# Nanobody replacements at the surface of the Enterocin A Immunity protein

The target is the Enterocin A Immunity protein, possibly a single domain of it. The site is largely helical, mixing nonpolar side chains with polar and charged ones, and the binder is a 117-residue nanobody (VHH). All structures and binding effects here are model predictions, so experiments could show otherwise.

Target sequence: MGIQNEICTDLLDELNIVKDSDETIMTLKVKNAINEIINRRSYPSHFTNDDIERDLKKLYSNIHDLALYDYNQIGAEGQTSHSSNGTSRTWKDREDCLKGVFAWAGF

Starting nanobody: QVQLQESGGGLVQAGGSLRLSCAASGSISSIILMGWYRQAPGKQRELVAVIQDTSTVYADSVKGRFTISRDNAKNTVYLQMDSLRPEDTAVYYCNAWANSGGYEDYWGQGTQVTVSS

Folding the sequences together gives this model.
Amino acid sequence: MGIQNEICTDLLDELNIVKDSDETIMTLKVKNAINEIINRRSYPSHFTNDDIERDLKKLYSNIHDLALYDYNQIGAEGQTSHSSNGTSRTWKDREDCLKGVFAWAGF
Amino acid sequence: QVQLQESGGGLVQAGGSLRLSCAASGSISSIILMGWYRQAPGKQRELVAVIQDTSTVYADSVKGRFTISRDNAKNTVYLQMDSLRPEDTAVYYCNAWANSGGYEDYWGQGTQVTVSS
Repeated sequence: MGIQNEICTDLLDELNIVKDSDETIMTLKVKNAINEIINRRSYPSHFTNDDIERDLKKLYSNIHDLALYDYNQIGAEGQTSHSSNGTSRTWKDREDCLKGVFAWAGF
Repeated sequence: QVQLQESGGGLVQAGGSLRLSCAASGSISSIILMGWYRQAPGKQRELVAVIQDTSTVYADSVKGRFTISRDNAKNTVYLQMDSLRPEDTAVYYCNAWANSGGYEDYWGQGTQVTVSS
């Protein structure tokens, strides 16, 4: 059906999520990610729902990564740097998920 | 299009109970999630509870006190609020997130819940 169902299905499979409440949490994170990206894109008022859906499909990785990021932050909210002394991991900034998501160009 | 009709708000003493109702009409087959949000004066709107089919998710602040439920025959979502506290005072908004070719959030007008000490 729509990009929402595609991303939800992919994320549930990737994380092996089977618990109904965790599926609902993921659905909520995908909703929030789609809404945030729609807000950033600022689509022209003449865009139909089909126009918006077509563009969102091009932004699959942004929606997927943002939803995954927010899902993984449950219980770890507010952490902006990794403080584990045993690892050399680089923190993925939430804004990295929105790379390339600019306001619509006006044409 | 989805229309949401809220009811059930009011004034209640701390420790009391209220039941909010939200009846959905219109393109209801396109609804993905329904739920309740609340906004206290000077604060951002926050999630209270969501329901998807029979699966429910609650904000930590209301777990064990609030129960979201759905009557599919009436297309109505309820929020049973027990053991109310003054900090539960807010305008409560019903929300439906839908897709019928695009993604839309639908909101009720809000219903005031006031919990006095």

Numbering is sequential along each chain and follows no antibody scheme. Initially, the binder's CDR2 loop meets the target between Asp20 and Thr27, while CDR1 rests against target Gln4, Thr27 and Leu28. CDR3 lays Trp97 and Tyr103 across a patch that includes target Gln4 and Ile34. Binder Tyr37, Asn95 and Asp105 converge on target Lys31. Each variant is made from, and compared with, the working design, meaning the best one so far.

## The CDR2 edge

The variant I28T/S55G/T56S ranks higher than the start and becomes the working design. Binder Ser55 hydrogen-bonded to target Thr24 and to the backbone of Asp20 and Ser21, whereas Gly55 keeps only a bond from its own backbone to Thr24. Binder position 56 remains peripheral, position 28 has no persistent contact, and Trp97 gains a hydrogen bond to target Gln4. Glycine may let the loop settle more comfortably, but no replacement can be credited individually.

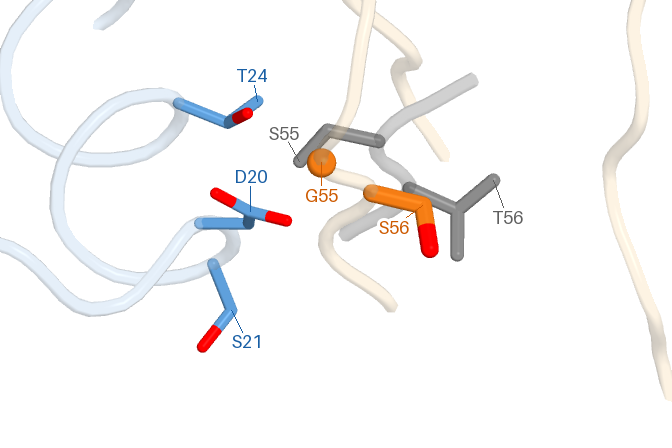
S55G/T56S near target Asp20, Ser21 and Thr24, with old side chains gray, new ones orange and target residues blue. Throughout, dashed lines are the polar contacts of just the one model drawn; the discussion ignores those that don't recur across predictions.

## The central patch and Lys31

W97Q/G101N/D105Y is strongly disfavored by the calculation. Binder Trp97 covered target Lys31, Ile34 and Asn35, Gly101 bonded through its backbone to Asn49, and Asp105 formed a salt bridge with Lys31. The variant cannot be placed reliably on the target, plausibly because it gives up both a broad ring and a complementary charge.

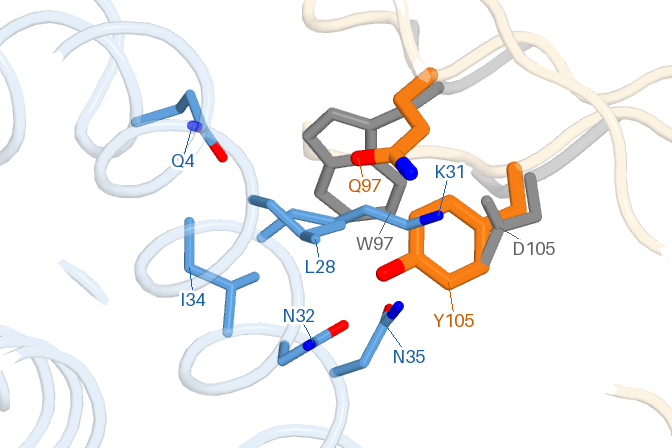
D105Y and W97Q laid onto the earlier pose, near target Gln4, Lys31, Ile34 and Asn35.

Predicted affinity is far lower for L33N/V57Y/N99W. Binder Leu33 lay against target Thr27 and Leu28, Val57 against Thr24 and Ile25, and Asn99 only grazed Glu53. No dependable binding geometry emerges. Asparagine makes a nonpolar contact polar, and the two large rings may be hard to accommodate.

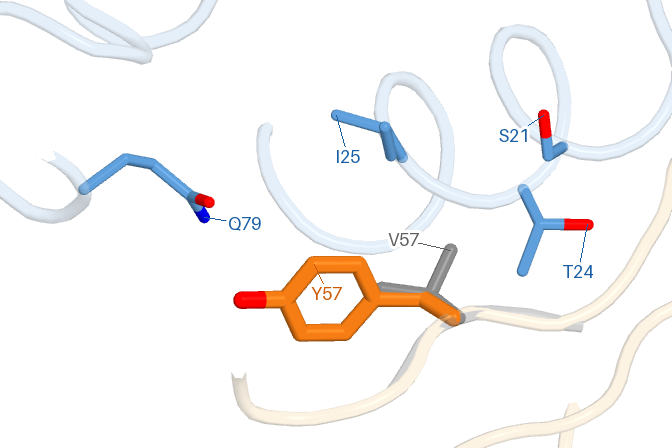
V57Y overlaid on the earlier pose, beside target Ser21, Thr24 and Ile25.

Although chemically conservative, L33I/Y103F ranks far lower. Binder Ile33 still touches target Thr27 and Leu28, and Phe103 retains the packing with Ile3, Gln4, Ile34 and Leu56. However, the tyrosine's hydrogen bonds to the backbone of target Ile3 and Gln4 disappear, and binder Trp97 loses contact with Ile34 and Asn35. The missing hydroxyl may matter, though the altered branching at position 33 could also disturb the fit.

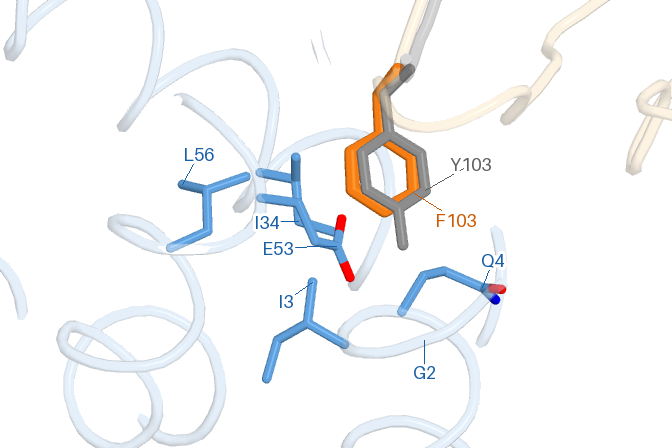
Y103F among target Ile3, Gln4, Ile34, Glu53 and Leu56.

Q52M/Y103M is expected to hurt considerably. Binder Gln52 touches target Thr24 and hydrogen-bonds to Thr27 in the working design, while Tyr103 combines ring packing with polar bonds. Methionine offers neither an amide nor a hydroxyl-bearing ring, which may explain why the variant's placement is uncertain.

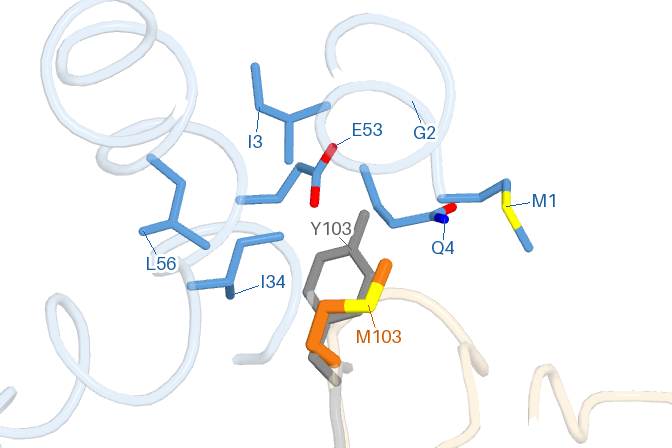
Y103M with target Ile3, Gln4, Ile34 and Leu56.

The calculation also heavily disfavors I32L/L33V/N95G. Binder Ile32 rested on target Gln4, Leu33 on Thr27 and Leu28, and Asn95 hydrogen-bonded to Lys31. The new contacts cannot be read with confidence, but valine shortens the reach of position 33 and glycine removes a side-chain partner for the lysine.

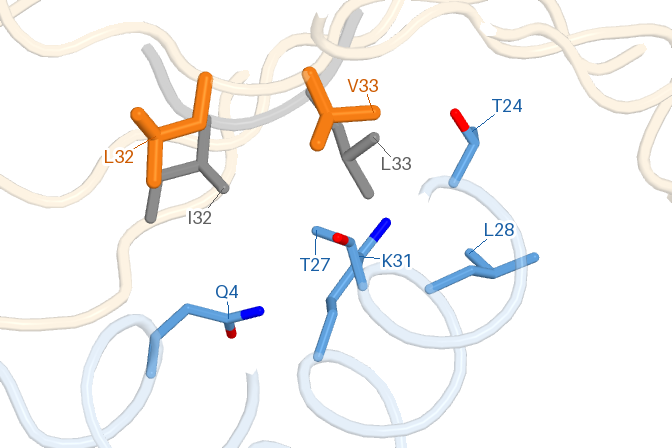
L33V and I32L superimposed on the earlier pose, near target Gln4, Thr27, Leu28 and Lys31.

L33F/V50Y ranks well below the working design. Aromatic rings replace binder Leu33, which contacted target Thr27 and Leu28, and Val50, which just brushed Thr24. No credible complex results, perhaps because this part of the interface lacks room for the added bulk.

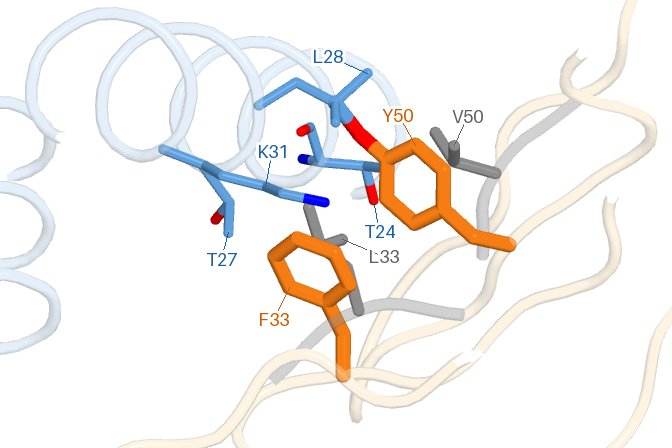
L33F and V50Y facing target Thr24, Thr27, Leu28 and Lys31.

With W97E/G101N, predicted affinity is much lower and the binding mode is unresolved. Glutamate could in principle pair with target Lys31, but it cannot reproduce the tryptophan's coverage of Lys31, Ile34 and Asn35. Asparagine may also restrict the backbone through which binder Gly101 reached target Asn49. Since G101N accompanies both W97E and W97Q, its share of either loss is unknown.

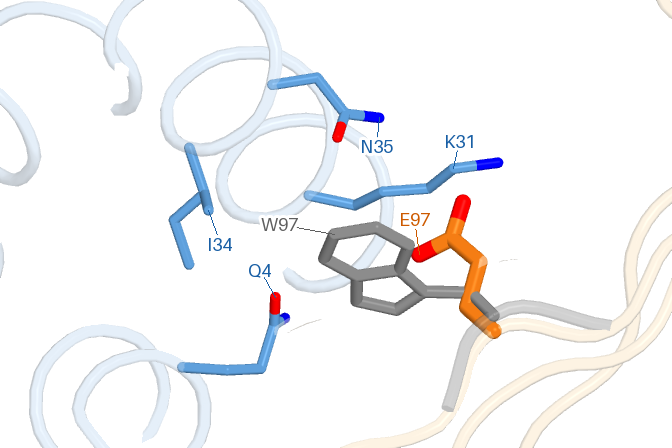
W97E set onto the earlier pose, beside target Gln4, Lys31, Ile34 and Asn35.

## The stretch from Asp20 to Thr27

Q52N/G55E is expected to hurt greatly, and the model finds no settled orientation for it. Asparagine keeps the amide of binder Gln52 but may be too short to reach target Thr27. Glutamate replaces the glycine that bonded to target Thr24, bringing bulk and negative charge near Asp20 and Glu23.

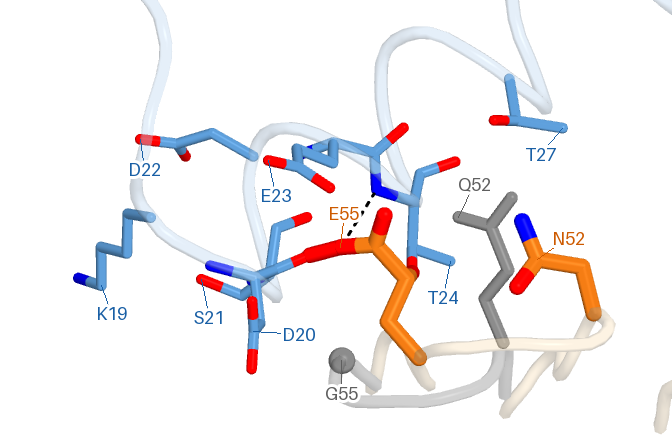
G55E and Q52N near target Asp20, Glu23, Thr24 and Thr27.

L33R/G55D likewise ranks far lower, with no trustworthy arrangement of the two chains. Arginine replaces the leucine's nonpolar contact with target Thr27 and Leu28 and could repel nearby Lys31. Aspartate, at the binder's backbone contact with Thr24, again sets an acid beside an acidic stretch of the target.

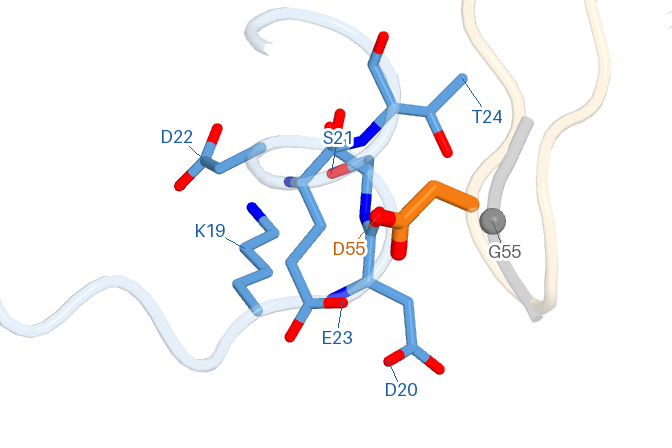
G55D laid onto the earlier pose, alongside target residues Lys19 through Thr24.

The pair T54V/D105S is sharply disfavored. Binder Thr54 hydrogen-bonded to target Asp20, and valine has a similar shape without the hydroxyl. Serine removes the charge of Asp105, which paired with target Lys31 and also bonded to Asn35. The resulting complex is too uncertain to inspect, but the lost salt bridge is a plausible contributor.

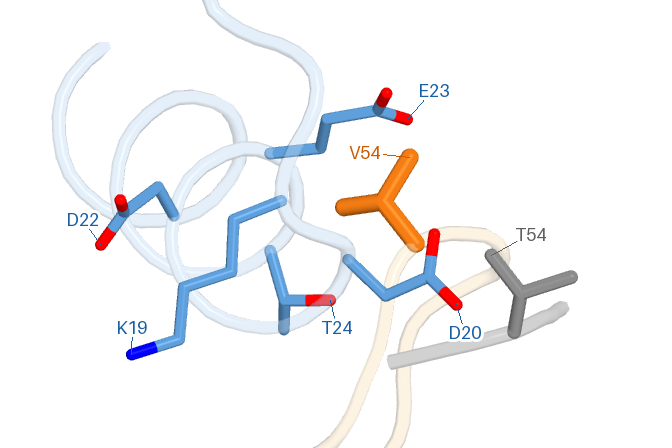
T54V overlaid on the earlier pose, near target Lys19, Asp20 and Glu23.

## The contacts around Gln4 and Thr27

For I32M/W97H, predicted affinity is far lower. Both original binder residues met target Gln4, Ile32 by packing and Trp97 by a hydrogen bond. Histidine is aromatic but smaller and more polar than tryptophan, so it may cover target Lys31 and Ile34 poorly. The calculation yields no firm placement with which to check this.

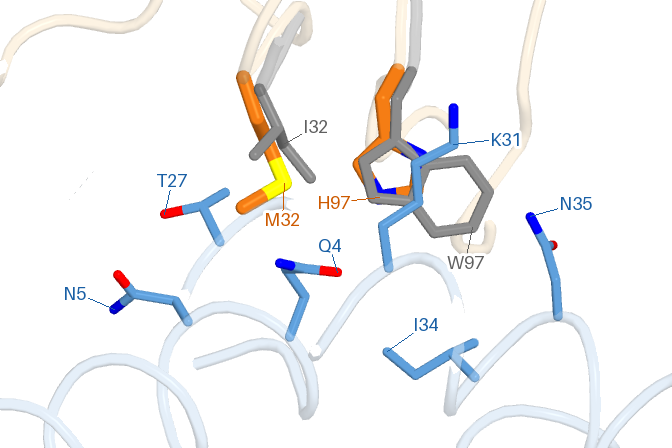
W97H and I32M superimposed on the earlier pose, with target Gln4, Lys31, Ile34 and Asn35.

The single replacement Q52Y ranks far lower, and this loss can be assigned to one position. Binder Gln52 fitted against target Thr24 and Thr27 and hydrogen-bonded to the latter, whereas the tyrosine variant has no well-defined binding mode. Together with the methionine and asparagine variants, this suggests a need for glutamine's particular length and polar tip.

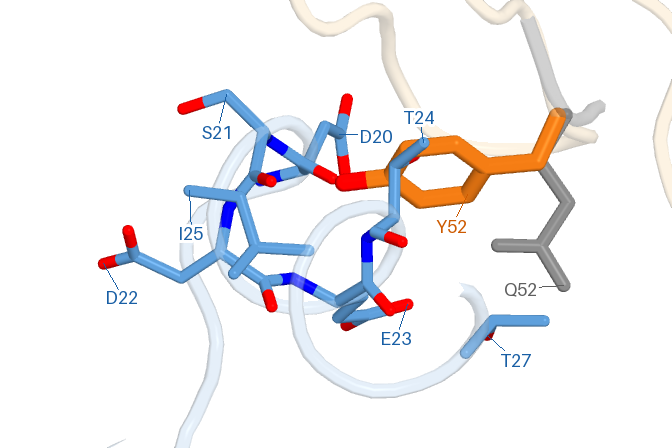
Q52Y set onto the earlier pose, near target Thr24, Ile25 and Thr27.

I32V/V50L/G102S is expected to hurt substantially. Valine trims binder Ile32 where it met target Gln4, while leucine and serine enlarge residues that only skimmed Thr24 and Asn49, respectively. The variant cannot be positioned with confidence, and these modest contacts do not explain so large a loss.

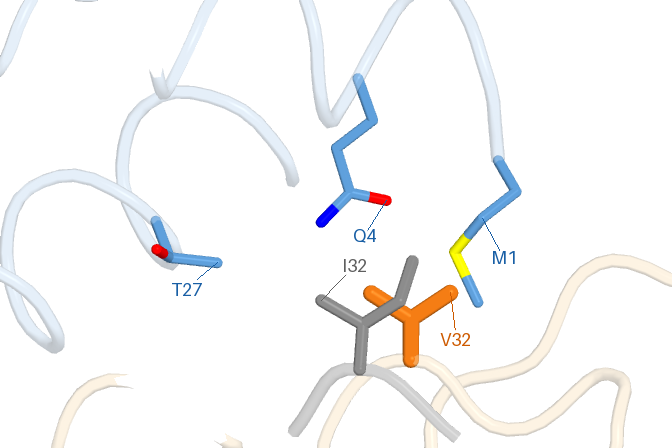
I32V beside target Met1, Gln4 and Thr27.

## The CDR2 and CDR3 margins

T54K/E104F is favored by the calculation and becomes the working design. Binder Lys54 stays against target Asp20 but loses the threonine's hydrogen bond, and no salt bridge appears. Position 104 has no lasting target contact before or after. Elsewhere, binder Leu33 gains contact with target Lys31, and Trp97 shifts its hydrogen bond from Gln4 to Asn35. A more positive binder may suit this acidic target, though the two replacements are not tested separately.

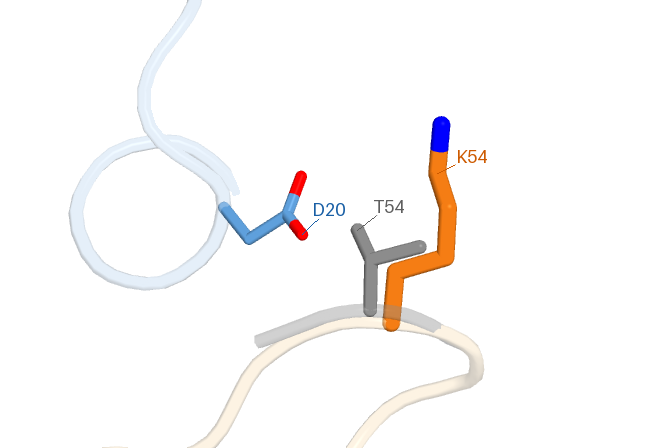
T54K next to target Asp20.

G55R/Y103M ranks much lower than this new working design. Binder Arg55 touches target Asp20, forms a salt bridge with Glu23 and hydrogen-bonds to Thr24. Met103, however, only grazes target Ile38, whereas Tyr103 had contacted Ile3, Gln4, Ile34, Ile38 and Leu56 and hydrogen-bonded to Glu53 and the Gln4 backbone. Binder Leu33 also loses its contact with target Lys31. Vacating the tyrosine's site probably outweighs whatever the arginine adds.

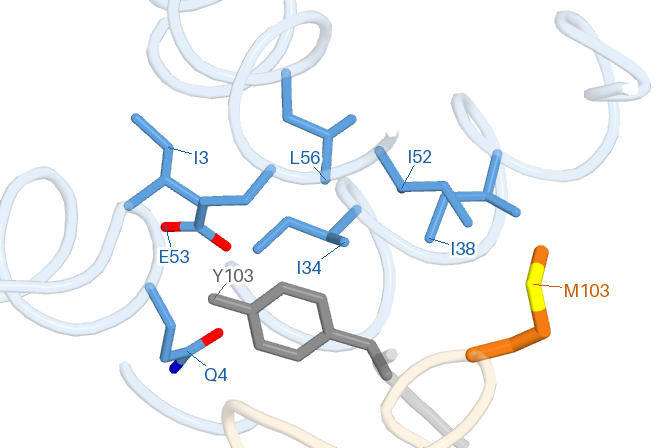
Y103M among target Ile3, Gln4, Ile34, Ile38, Glu53 and Leu56.

Predicted affinity is higher with N99T, which is carried forward. Binder Asn99 brushed target Glu53, Thr99 instead brushes Asn49, and Tyr103 loses its hydrogen bond to the target's Gln4 backbone. The gain belongs to this one replacement, but the contacts do not account for it.

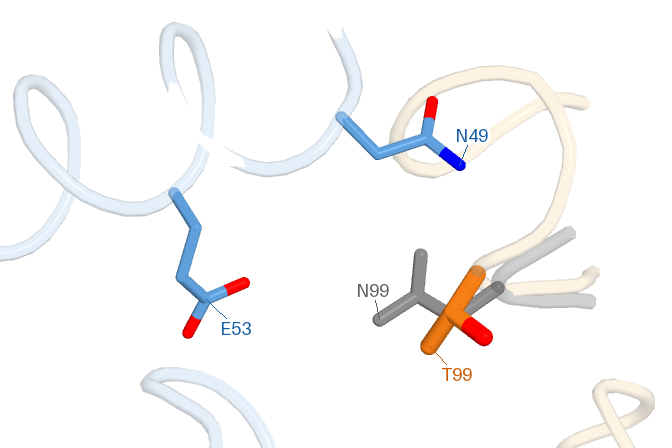
N99T near target Asn49 and Glu53.

## The complete interface

The best design overall carries I28T/T54K/S55G/T56S/N99T/E104F. It ranks far higher than the start, and its interface is predicted with confidence.

Final nanobody: QVQLQESGGGLVQAGGSLRLSCAASGSTSSIILMGWYRQAPGKQRELVAVIQDKGSVYADSVKGRFTISRDNAKNTVYLQMDSLRPEDTAVYYCNAWATSGGYFDYWGQGTQVTVSS

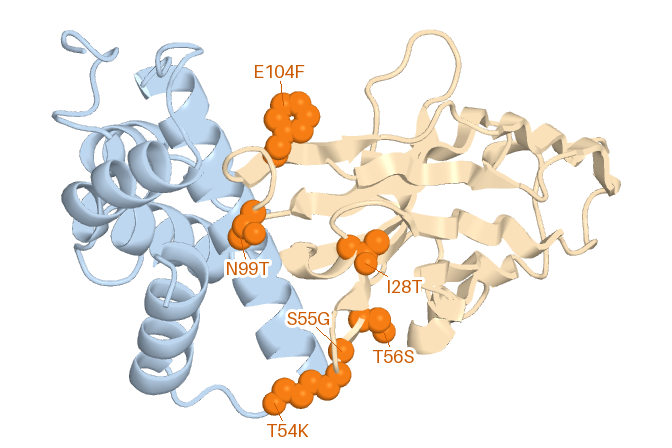
The whole final complex, with the target pale blue, the binder pale orange and side chains that differ from the start as orange spheres.

The predictions favor keeping the center of the interface intact. At binder position 103 they favor tyrosine, with its ring against target Ile3, Ile34, Ile38 and Leu56 and its hydroxyl available for a polar partner, here Glu53. Position 97 appears to need the breadth of tryptophan to span target Gln4, Lys31 and Ile34. Target Lys31 is met by an acid at binder position 105 and by hydrogen bonds from Tyr37 and Asn95. The aliphatic binder residues Ile32, Leu33 and Val57 supply close packing, Gln52 reaches target Thr27, and Gly55 and Gly102 bond through their backbones to Thr24 and Asn49.

The favored replacements lie at the margins or away from the target. The calculations argue against shrinking the two central aromatics, dropping the tyrosine hydroxyl, removing the partners of target Lys31, altering binder Leu33 or Gln52, and placing acids beside target Asp20 and Glu23. Of these cautions, only the one against tyrosine at position 52 rests on an isolated replacement, and the rest are inferred from combinations.